The target is a DUF982 domain-containing protein from Falsirhodobacter.

Target sequence: MSAWIKPIVFDHGPAGTAVSYESTDDALAALNGDWPTRSGRDYLSAKSMCEAAVKGRECHSRARDAFLFAAEEVGLFPRF

Starting antibody Fv, with heavy (HC) and light (LC) chains each numbered sequentially: VH: EVQLVESGGGLVQPGGSLRLSCAASGFTFSSYPMTWVRQAPGKGLEWVSVINNNGQTYYADSVKGRFTISRHNSKNTLFLQMNSLRAEDTAVYYCARVESGMRMGVWGQGTTVTVSS VL: DIQMTQSPSSLSASVGDRVTITCRASQSIYDRLNWYQQKPGKAPKLLIFAADDLDTGAPSRFSGSGSGTDFTLTISSLQPEDFATYYCQQTYDFLQLTFGQGTKLEIK

The two are predicted to dock like this:
């Protein structure tokens, strides 16, 4: 079960629209998609942590934190 | 080249109001979150408020309900409206640009607010 | 709020000394920790972010280490311009950013 208790919402969709991340799978899809970097330390950590959590080798709350750090690394800040 | 310049500080009585401005230059202002940090005389740094690049705001508990952070992106200006001022709000107020990794990489020189009878 | 406690509150050292300053968080903040330097009458200056990444404007004699709750700023060979107050700042809870109380580094 990869669903997060508290979603993360960014305004980085088309025309600045809100995108809600509700699970580790959502985060992994974003990291595997058009993420702004492929070489950032926090990006690489988030990818590794999210993959481990999906495989049951890490808790999803740590994967969520790692994803948030990867977003901060590229100047992406969540809604309140 | 990148600069932040605060203004609007001064002497004000308890219960009064004051509006601080921070003029930004040398960068694309609308792309960065901006923050206010204050320092009481002889004391350490205290975060006050942040506004992200999409206009969402967050406040320290000590100023919630009394202070309002805002930005005017076309004028490259950050604001802090301070209402119901108290003696403990006496400080130098710095604006800062928030950069990737949540670091405050560019600071202004500060403007002094004194709340005294 | 995440409380940040610096140690020591002040210290005296000589030019050329190796200096360490510590910062403890009240809960794990992973590596979400910045260090700032502030000289009297001046704005703070960023030295280190993400616990151990040196800012491009900071001299290479500064280094950071730690993760979780315990963090260290090290100055490998103290210079005259390094006498200042140093602040740590947690960035894990970016909705309630907090600074340590500061460490004043003095001559002797």
């Amino acid at each position: 079960m990869s669903a997060w208790i508290k979603p993360i919402v960014f305004d980085h969709g088309p025309a600045g629209t809100a995108v809600s991340y509700e699970s580790t799978d959502d985060a992994l899809a974003a990291l595997n998609g058009d993420w702004p970097t492929r070489s950032g330390r926090d990006y690489l950590s988030a990818k590794s942590m999210c993959e481990a959590a999906v495989k049951g080798r890490e808790c999803h709350s740590r994967a969520r934190d790692a994803f948030l750090f990867a977003a901060e690394e590229v100047g992406l800040f969540p809604r309140f | 080249e990148v600069q932040l310049v605060e203004s609007g500080g001064g002497l004000v009585q308890p219960g009064g109001s004051l509006r601080l401005s921070c003029a930004a230059s040398g960068f694309t202002f609308s792309s960065y979150p901006m923050t206010w940090v204050r320092q009481a005389p002889g004391k350490g740094l205290e975060w006050v408020s942040v506004i992200n690049n999409n206009g969402q705001t967050y406040y320290a508990d000590s100023v919630k309900g009394r202070f309002t952070i805002s930005r005017h992106n076309s004028k490259n200006t950050l604001f802090l409206q301070m209402n119901s001022l108290r003696a403990e709000d006496t400080a130098v107020y710095y604006c800062a640009r928030v950069e990737s990794g949540m670091r405050m990489g560019v600071w202004g020189q500060g403007t002094t607010v004194t709340v005294s009878s | 709020d995440i409380q940040m406690t610096q140690s020591p509150s002040s210290l005296s050292a000589s030019v050329g000394d190796r200096v360490t300053i510590t910062c403890r968080a009240s809960q794990s903040i992973y590596d979400r920790l910045n260090w700032y330097q502030q000289k009297p009458g001046k704005a703070p200056k960023l030295l280190i972010f993400a616990a151990d990444d040196l800012d491009t404007g900071a001299p290479s004699r500064f280094s950071g280490s730690g993760s979780g709750t315990d963090f260290t700023l090290t100055i490998s060979s103290l210079q005259p311009e390094d006498f200042a107050t140093y602040y740590c700042q947690q960035t894990y809870d970016f909705l309630q950013l907090t600074f340590g109380q500061g460490t004043k580094l003095e001559i002797k």

Nothing was measured in a lab, so every structure and outcome below is a computed prediction.

## Round 1

The first variant was LC R32->K + LC F94->Y. The arginine formed salt bridges with target D42 and E72 and lay against F69, while the phenylalanine rested on target P78. The predicted effect was a far looser hold.

The variant could not be placed reliably on the target. Lysine may lack the reach to span those acids, or the added hydroxyl may have been unwelcome, but neither swap was tested alone.

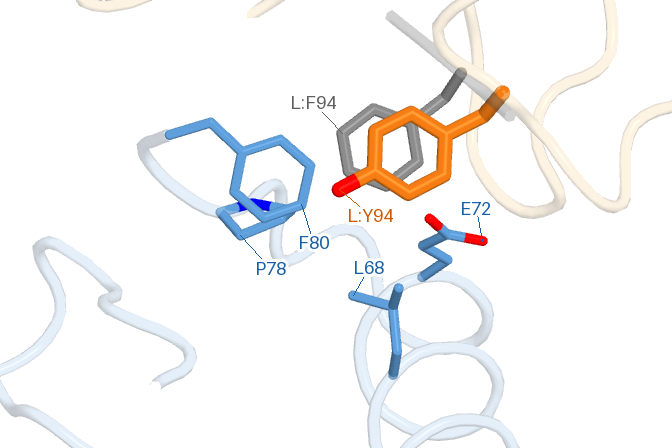
LC F94->Y, with the old side chain in gray, the new one in orange and target L68, E72, P78 and F80 in blue. Here and below, any dashes link polar atoms that lie close in one sampled model; the description keeps to bonds found in a majority of the models.

## Round 2

LC D31->E + LC F94->I lengthened an aspartate that paired with target R41, close to target D42, and replaced the ring on target P78. The pair sharply reduced predicted affinity.

No dependable model of the complex emerged, so the longer acid and the lost ring were both suspects.

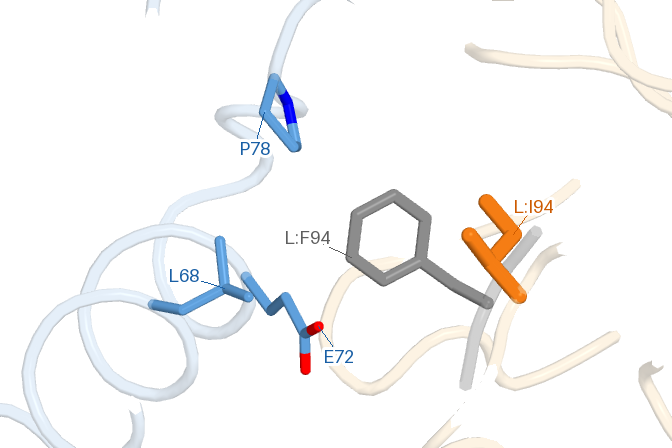
LC F94->I, overlaid on the earlier pose, with target L68, E72 and P78.

## Round 3

LC D31->E came alone next, altering only that salt-bridge partner of target R41. Judged against the running best, still the starting design, its modelled hold was far looser.

Its placement was uncertain, but one extra methylene was enough for the loss. With target R41 beside the like-charged D42, the carboxylate's exact position probably mattered.

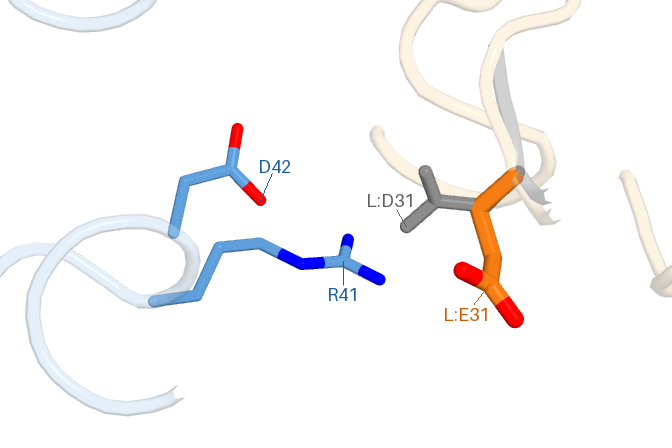
LC D31->E, overlaid on the earlier pose, with target R41 and D42.

## Round 4

HC Y58->E + LC R32->H changed both chains. The tyrosine hydrogen-bonded to the backbone of target P78 and F80 and leaned on F80, and the arginine bridged target D42 and E72. Together the swaps badly hurt predicted binding.

There were no trustworthy new contacts to read. Histidine is short and mostly neutral, so it plausibly served those acids poorly, though the glutamate may have contributed.

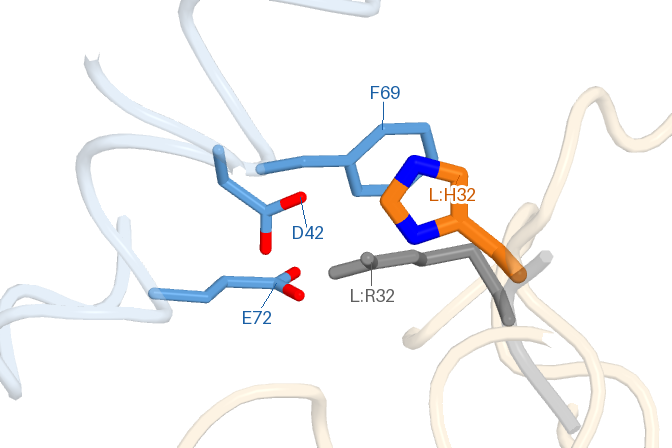
LC R32->H with target D42, F69 and E72.

## Round 5

HC Y58->F + LC D31->W removed the hydroxyl that reached the target's C-terminal backbone and an acid facing target R41. Benchmarked against the running best, the variant ranked far lower for predicted binding.

The binding geometry was left unresolved. A bulky indole cannot replace a salt bridge, which offers one explanation, but this round could not separate the swaps.

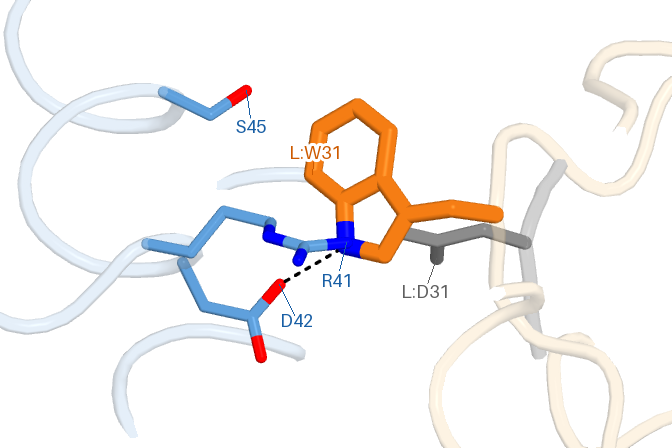
LC D31->W with target R41, D42 and S45.

## Round 6

In HC G101->Y + LC R32->H, both old residues engaged target E72, the glycine by a backbone-to-backbone hydrogen bond and the arginine by charge. Computed binding worsened greatly.

No convincing arrangement was found. Crowding by the tyrosine, loss of the positive charge, or both could have been responsible.

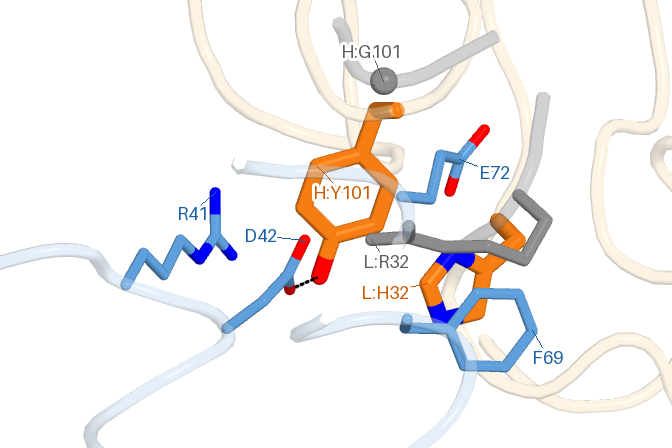
HC G101->Y + LC R32->H with target R41, D42, F69 and E72.

## Round 7

LC R32->H + LC T91->N replaced the same bridging arginine along with a threonine that only grazed target E72. The expected hold on the target was much looser.

Again the complex was poorly defined. Every variant lacking LC R32 had fared badly, which suggested that it mattered, although each carried a second swap.

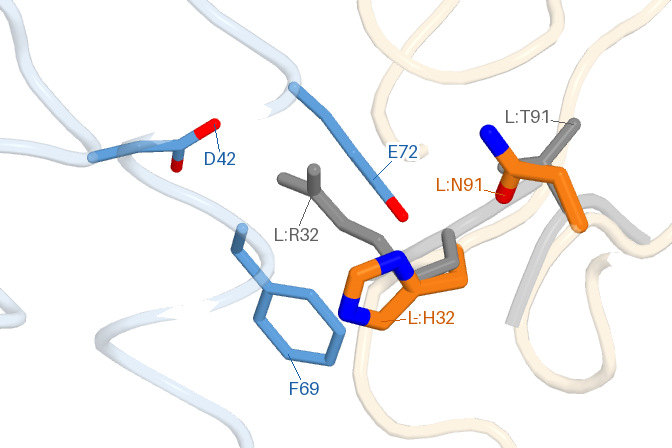
LC R32->H + LC T91->N, overlaid on the earlier pose, with target D42, F69 and E72.

## Round 8

HC N53->Q + HC G101->V changed an asparagine with no stable target contact and the glycine bonded to target E72. The pair enhanced predicted affinity and became the running best.

HC Q53 reached target G75, and HC V101 kept a backbone hydrogen bond to target E72. HC V50 and HC Q56 settled against target F77, the glutamine also bonding to its backbone, while contacts with target D11 and R79 were lost. Closer enclosure of F77 may explain the gain, but neither swap can take the credit alone.

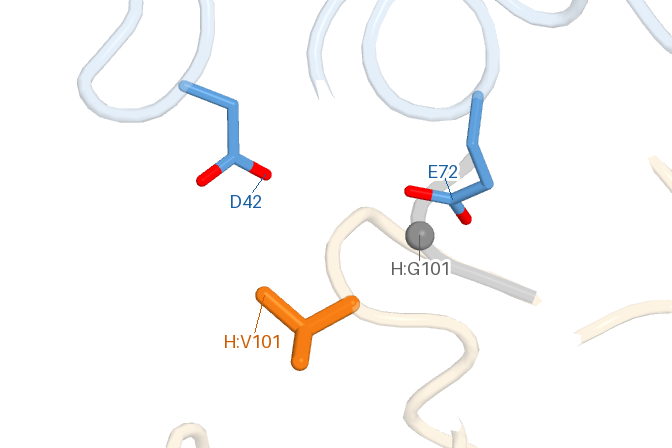
HC G101->V with target D42 and E72.

## Round 9

LC L95->E put an acid in place of a leucine nestled against target F77, P78 and F80. Against the new running best, its predicted hold was looser.

The glutamate merely brushed target F80. A charged group that favors water was probably a poor match for this nonpolar patch.

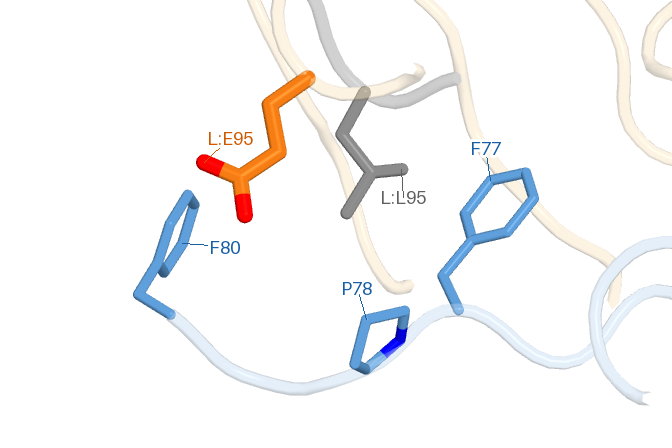
LC L95->E with target F77, P78 and F80.

## Round 10

Next came HC V101->Y, at the valine whose backbone bonded to target E72. It hurt predicted binding severely.

The tyrosine kept a backbone bond to target E72, hydrogen-bonded to D42 and touched E73. However, the binder shifted, regaining bonds to target D11 and F80 but losing contacts with F77 and bringing LC D31 near the like-charged target D42. The large ring seems to have made its local contacts at the expense of the wider fit.

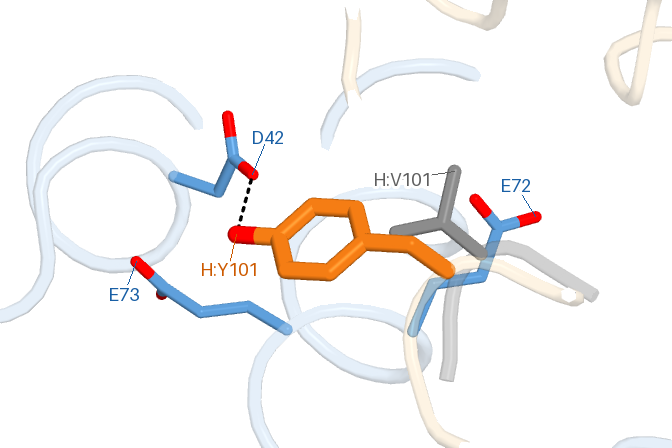
HC V101->Y, with the old binder overlaid on the new pose, beside target D42, E72 and E73.

## Round 11

HC Y58->F returned on its own. The tyrosine now lay against target F77 and F80 and bonded to the backbone of P78. The variant ranked higher than the running best for predicted binding and replaced it.

The phenylalanine retained only the contact with target F77, so the contacts do not explain the gain. In hindsight, LC D31->W was the likelier problem in round 5, though the background differed.

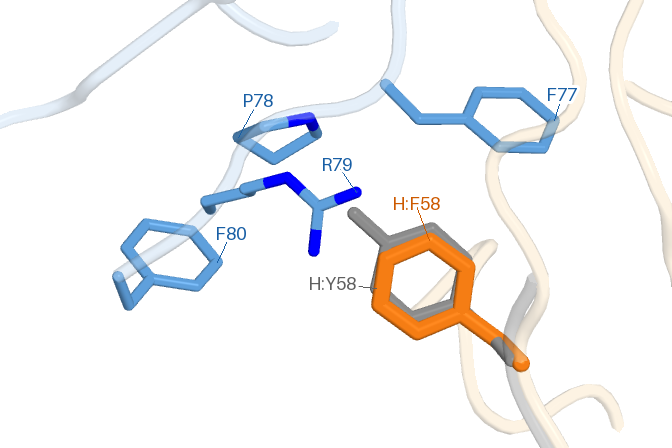
HC Y58->F with target F77, P78, R79 and F80.

## Round 12

HC N52->V replaced an asparagine that hydrogen-bonded to the backbone of target G75 and touched F77. Modelled binding worsened.

Valine still touched target F77, but its side chain could not supply the hydrogen bond. HC Q53 gained contact with F77, while HC V50 and HC Q56 lost theirs, the latter bonding to the target backbone at P78 and F80 instead. The asparagine probably held its loop in register.

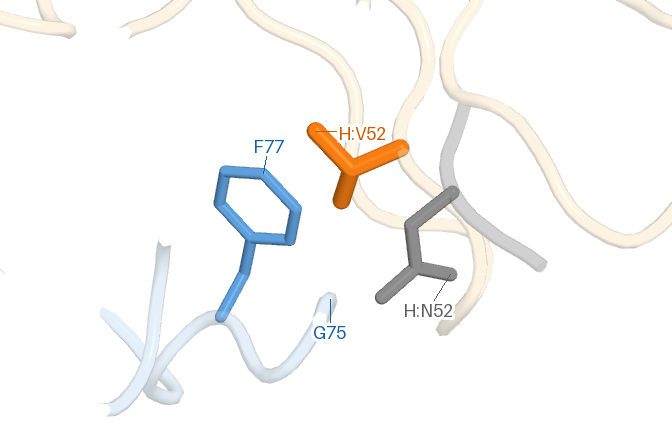
HC N52->V with target G75 and F77.

## Round 13

HC P33->K + HC G105->D changed a proline that skimmed target G75 and F77 and a glycine with no lasting target contact. The predicted hold was tighter, and both swaps were carried forward.

HC K33 formed a salt bridge with target E72, bonded to its backbone and lay along F77. LC F94 also gained contact with target F69. The lysine's charged tip and nonpolar stem make it the likelier contributor, although HC D105, which made no steady contact, could have acted indirectly.

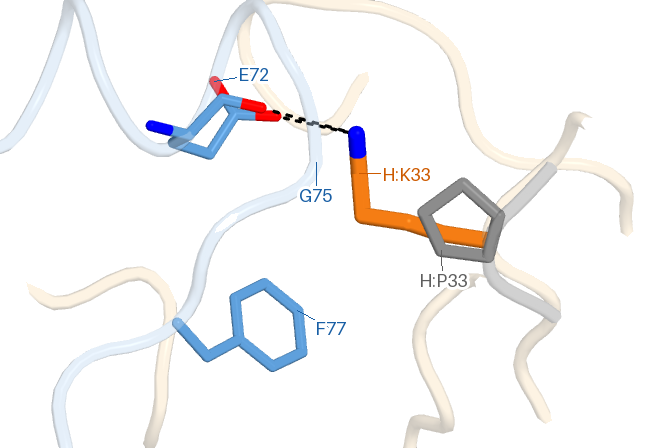
HC P33->K with target E72, G75 and F77.

## Round 14

LC R32->N + LC F94->Q introduced neutral amides. By now the arginine paired with target D42 and rested on F69, while the phenylalanine sat among target L68, F69, E72, F77 and P78. The swaps greatly reduced computed affinity.

The variant had no reliable placement. Losing the salt bridge, the well-surrounded ring, or both could account for that.

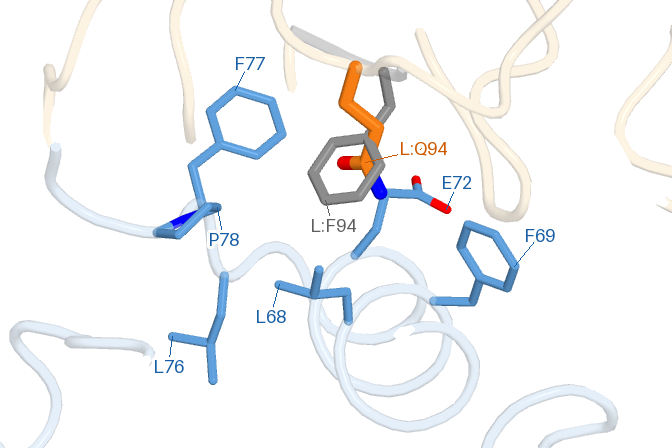
LC F94->Q, overlaid on the earlier pose, with target L68, F69, E72, L76, F77 and P78.

## Round 15

HC K33->Y + LC Y30->S removed the lysine paired with target E72 and a tyrosine that covered target R62, D65 and F69 and hydrogen-bonded to D65. Judged against the running best, the predicted hold was far looser.

HC Y33 touched target G75 and F77 and bonded to the backbone of G75 and L76, but the salt bridge was gone. LC S30 made no stable contact, and HC Q56 lost its bond to the target F77 backbone. Either swap could have driven the loss.

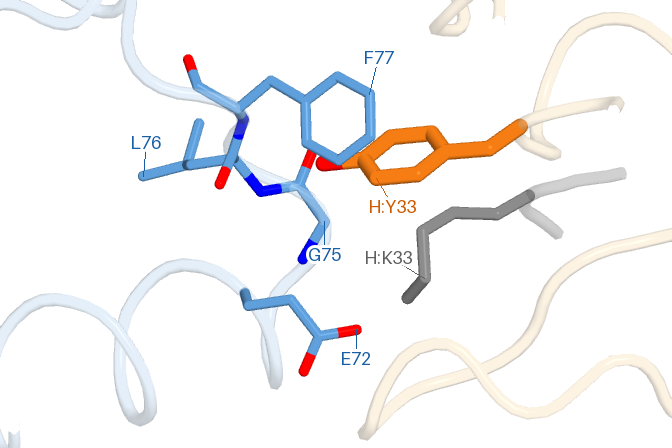
HC K33->Y with target E72, G75, L76 and F77.

## The overall best

The round 13 design finished best, far ahead of the start in predicted binding. It carried HC P33->K + HC N53->Q + HC Y58->F + HC G101->V + HC G105->D, with the light chain unchanged.

Final sequence: VH: EVQLVESGGGLVQPGGSLRLSCAASGFTFSSYKMTWVRQAPGKGLEWVSVINQNGQTFYADSVKGRFTISRHNSKNTLFLQMNSLRAEDTAVYYCARVESVMRMDVWGQGTTVTVSS VL: DIQMTQSPSSLSASVGDRVTITCRASQSIYDRLNWYQQKPGKAPKLLIFAADDLDTGAPSRFSGSGSGTDFTLTISSLQPEDFATYYCQQTYDFLQLTFGQGTKLEIK

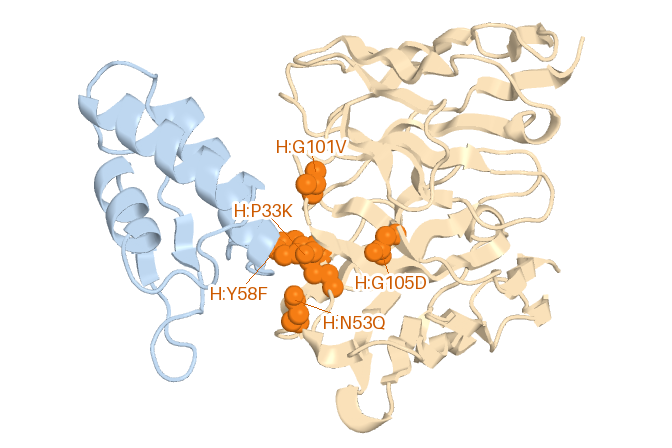
The final complex, with the target in pale blue, the binder in pale orange and side chains that differ from the start as orange spheres.

## What this target wants

The predictions favored a largely nonpolar cradle around target F77 and P78, built from HC V50, F58 and M102 and LC F94 and L95. At its edge, the amides of HC N52 and Q56 satisfied the target loop's backbone.

Along the target's helices, they favored precisely placed opposite charges: HC K33 for target E72, LC R32 for target D42, and LC D31 and D53 for target R41. The tyrosines LC Y30 and Y92 covered target F69 while hydrogen-bonding to D65. At HC 101, a compact residue preserved the backbone bond to target E72.

Single swaps argued against a longer acid at LC 31, an acid at LC 95, a large ring at HC 101 and loss of the amide at HC 52. The predictions also favored keeping LC Y30, R32 and F94, though that evidence came only from paired swaps.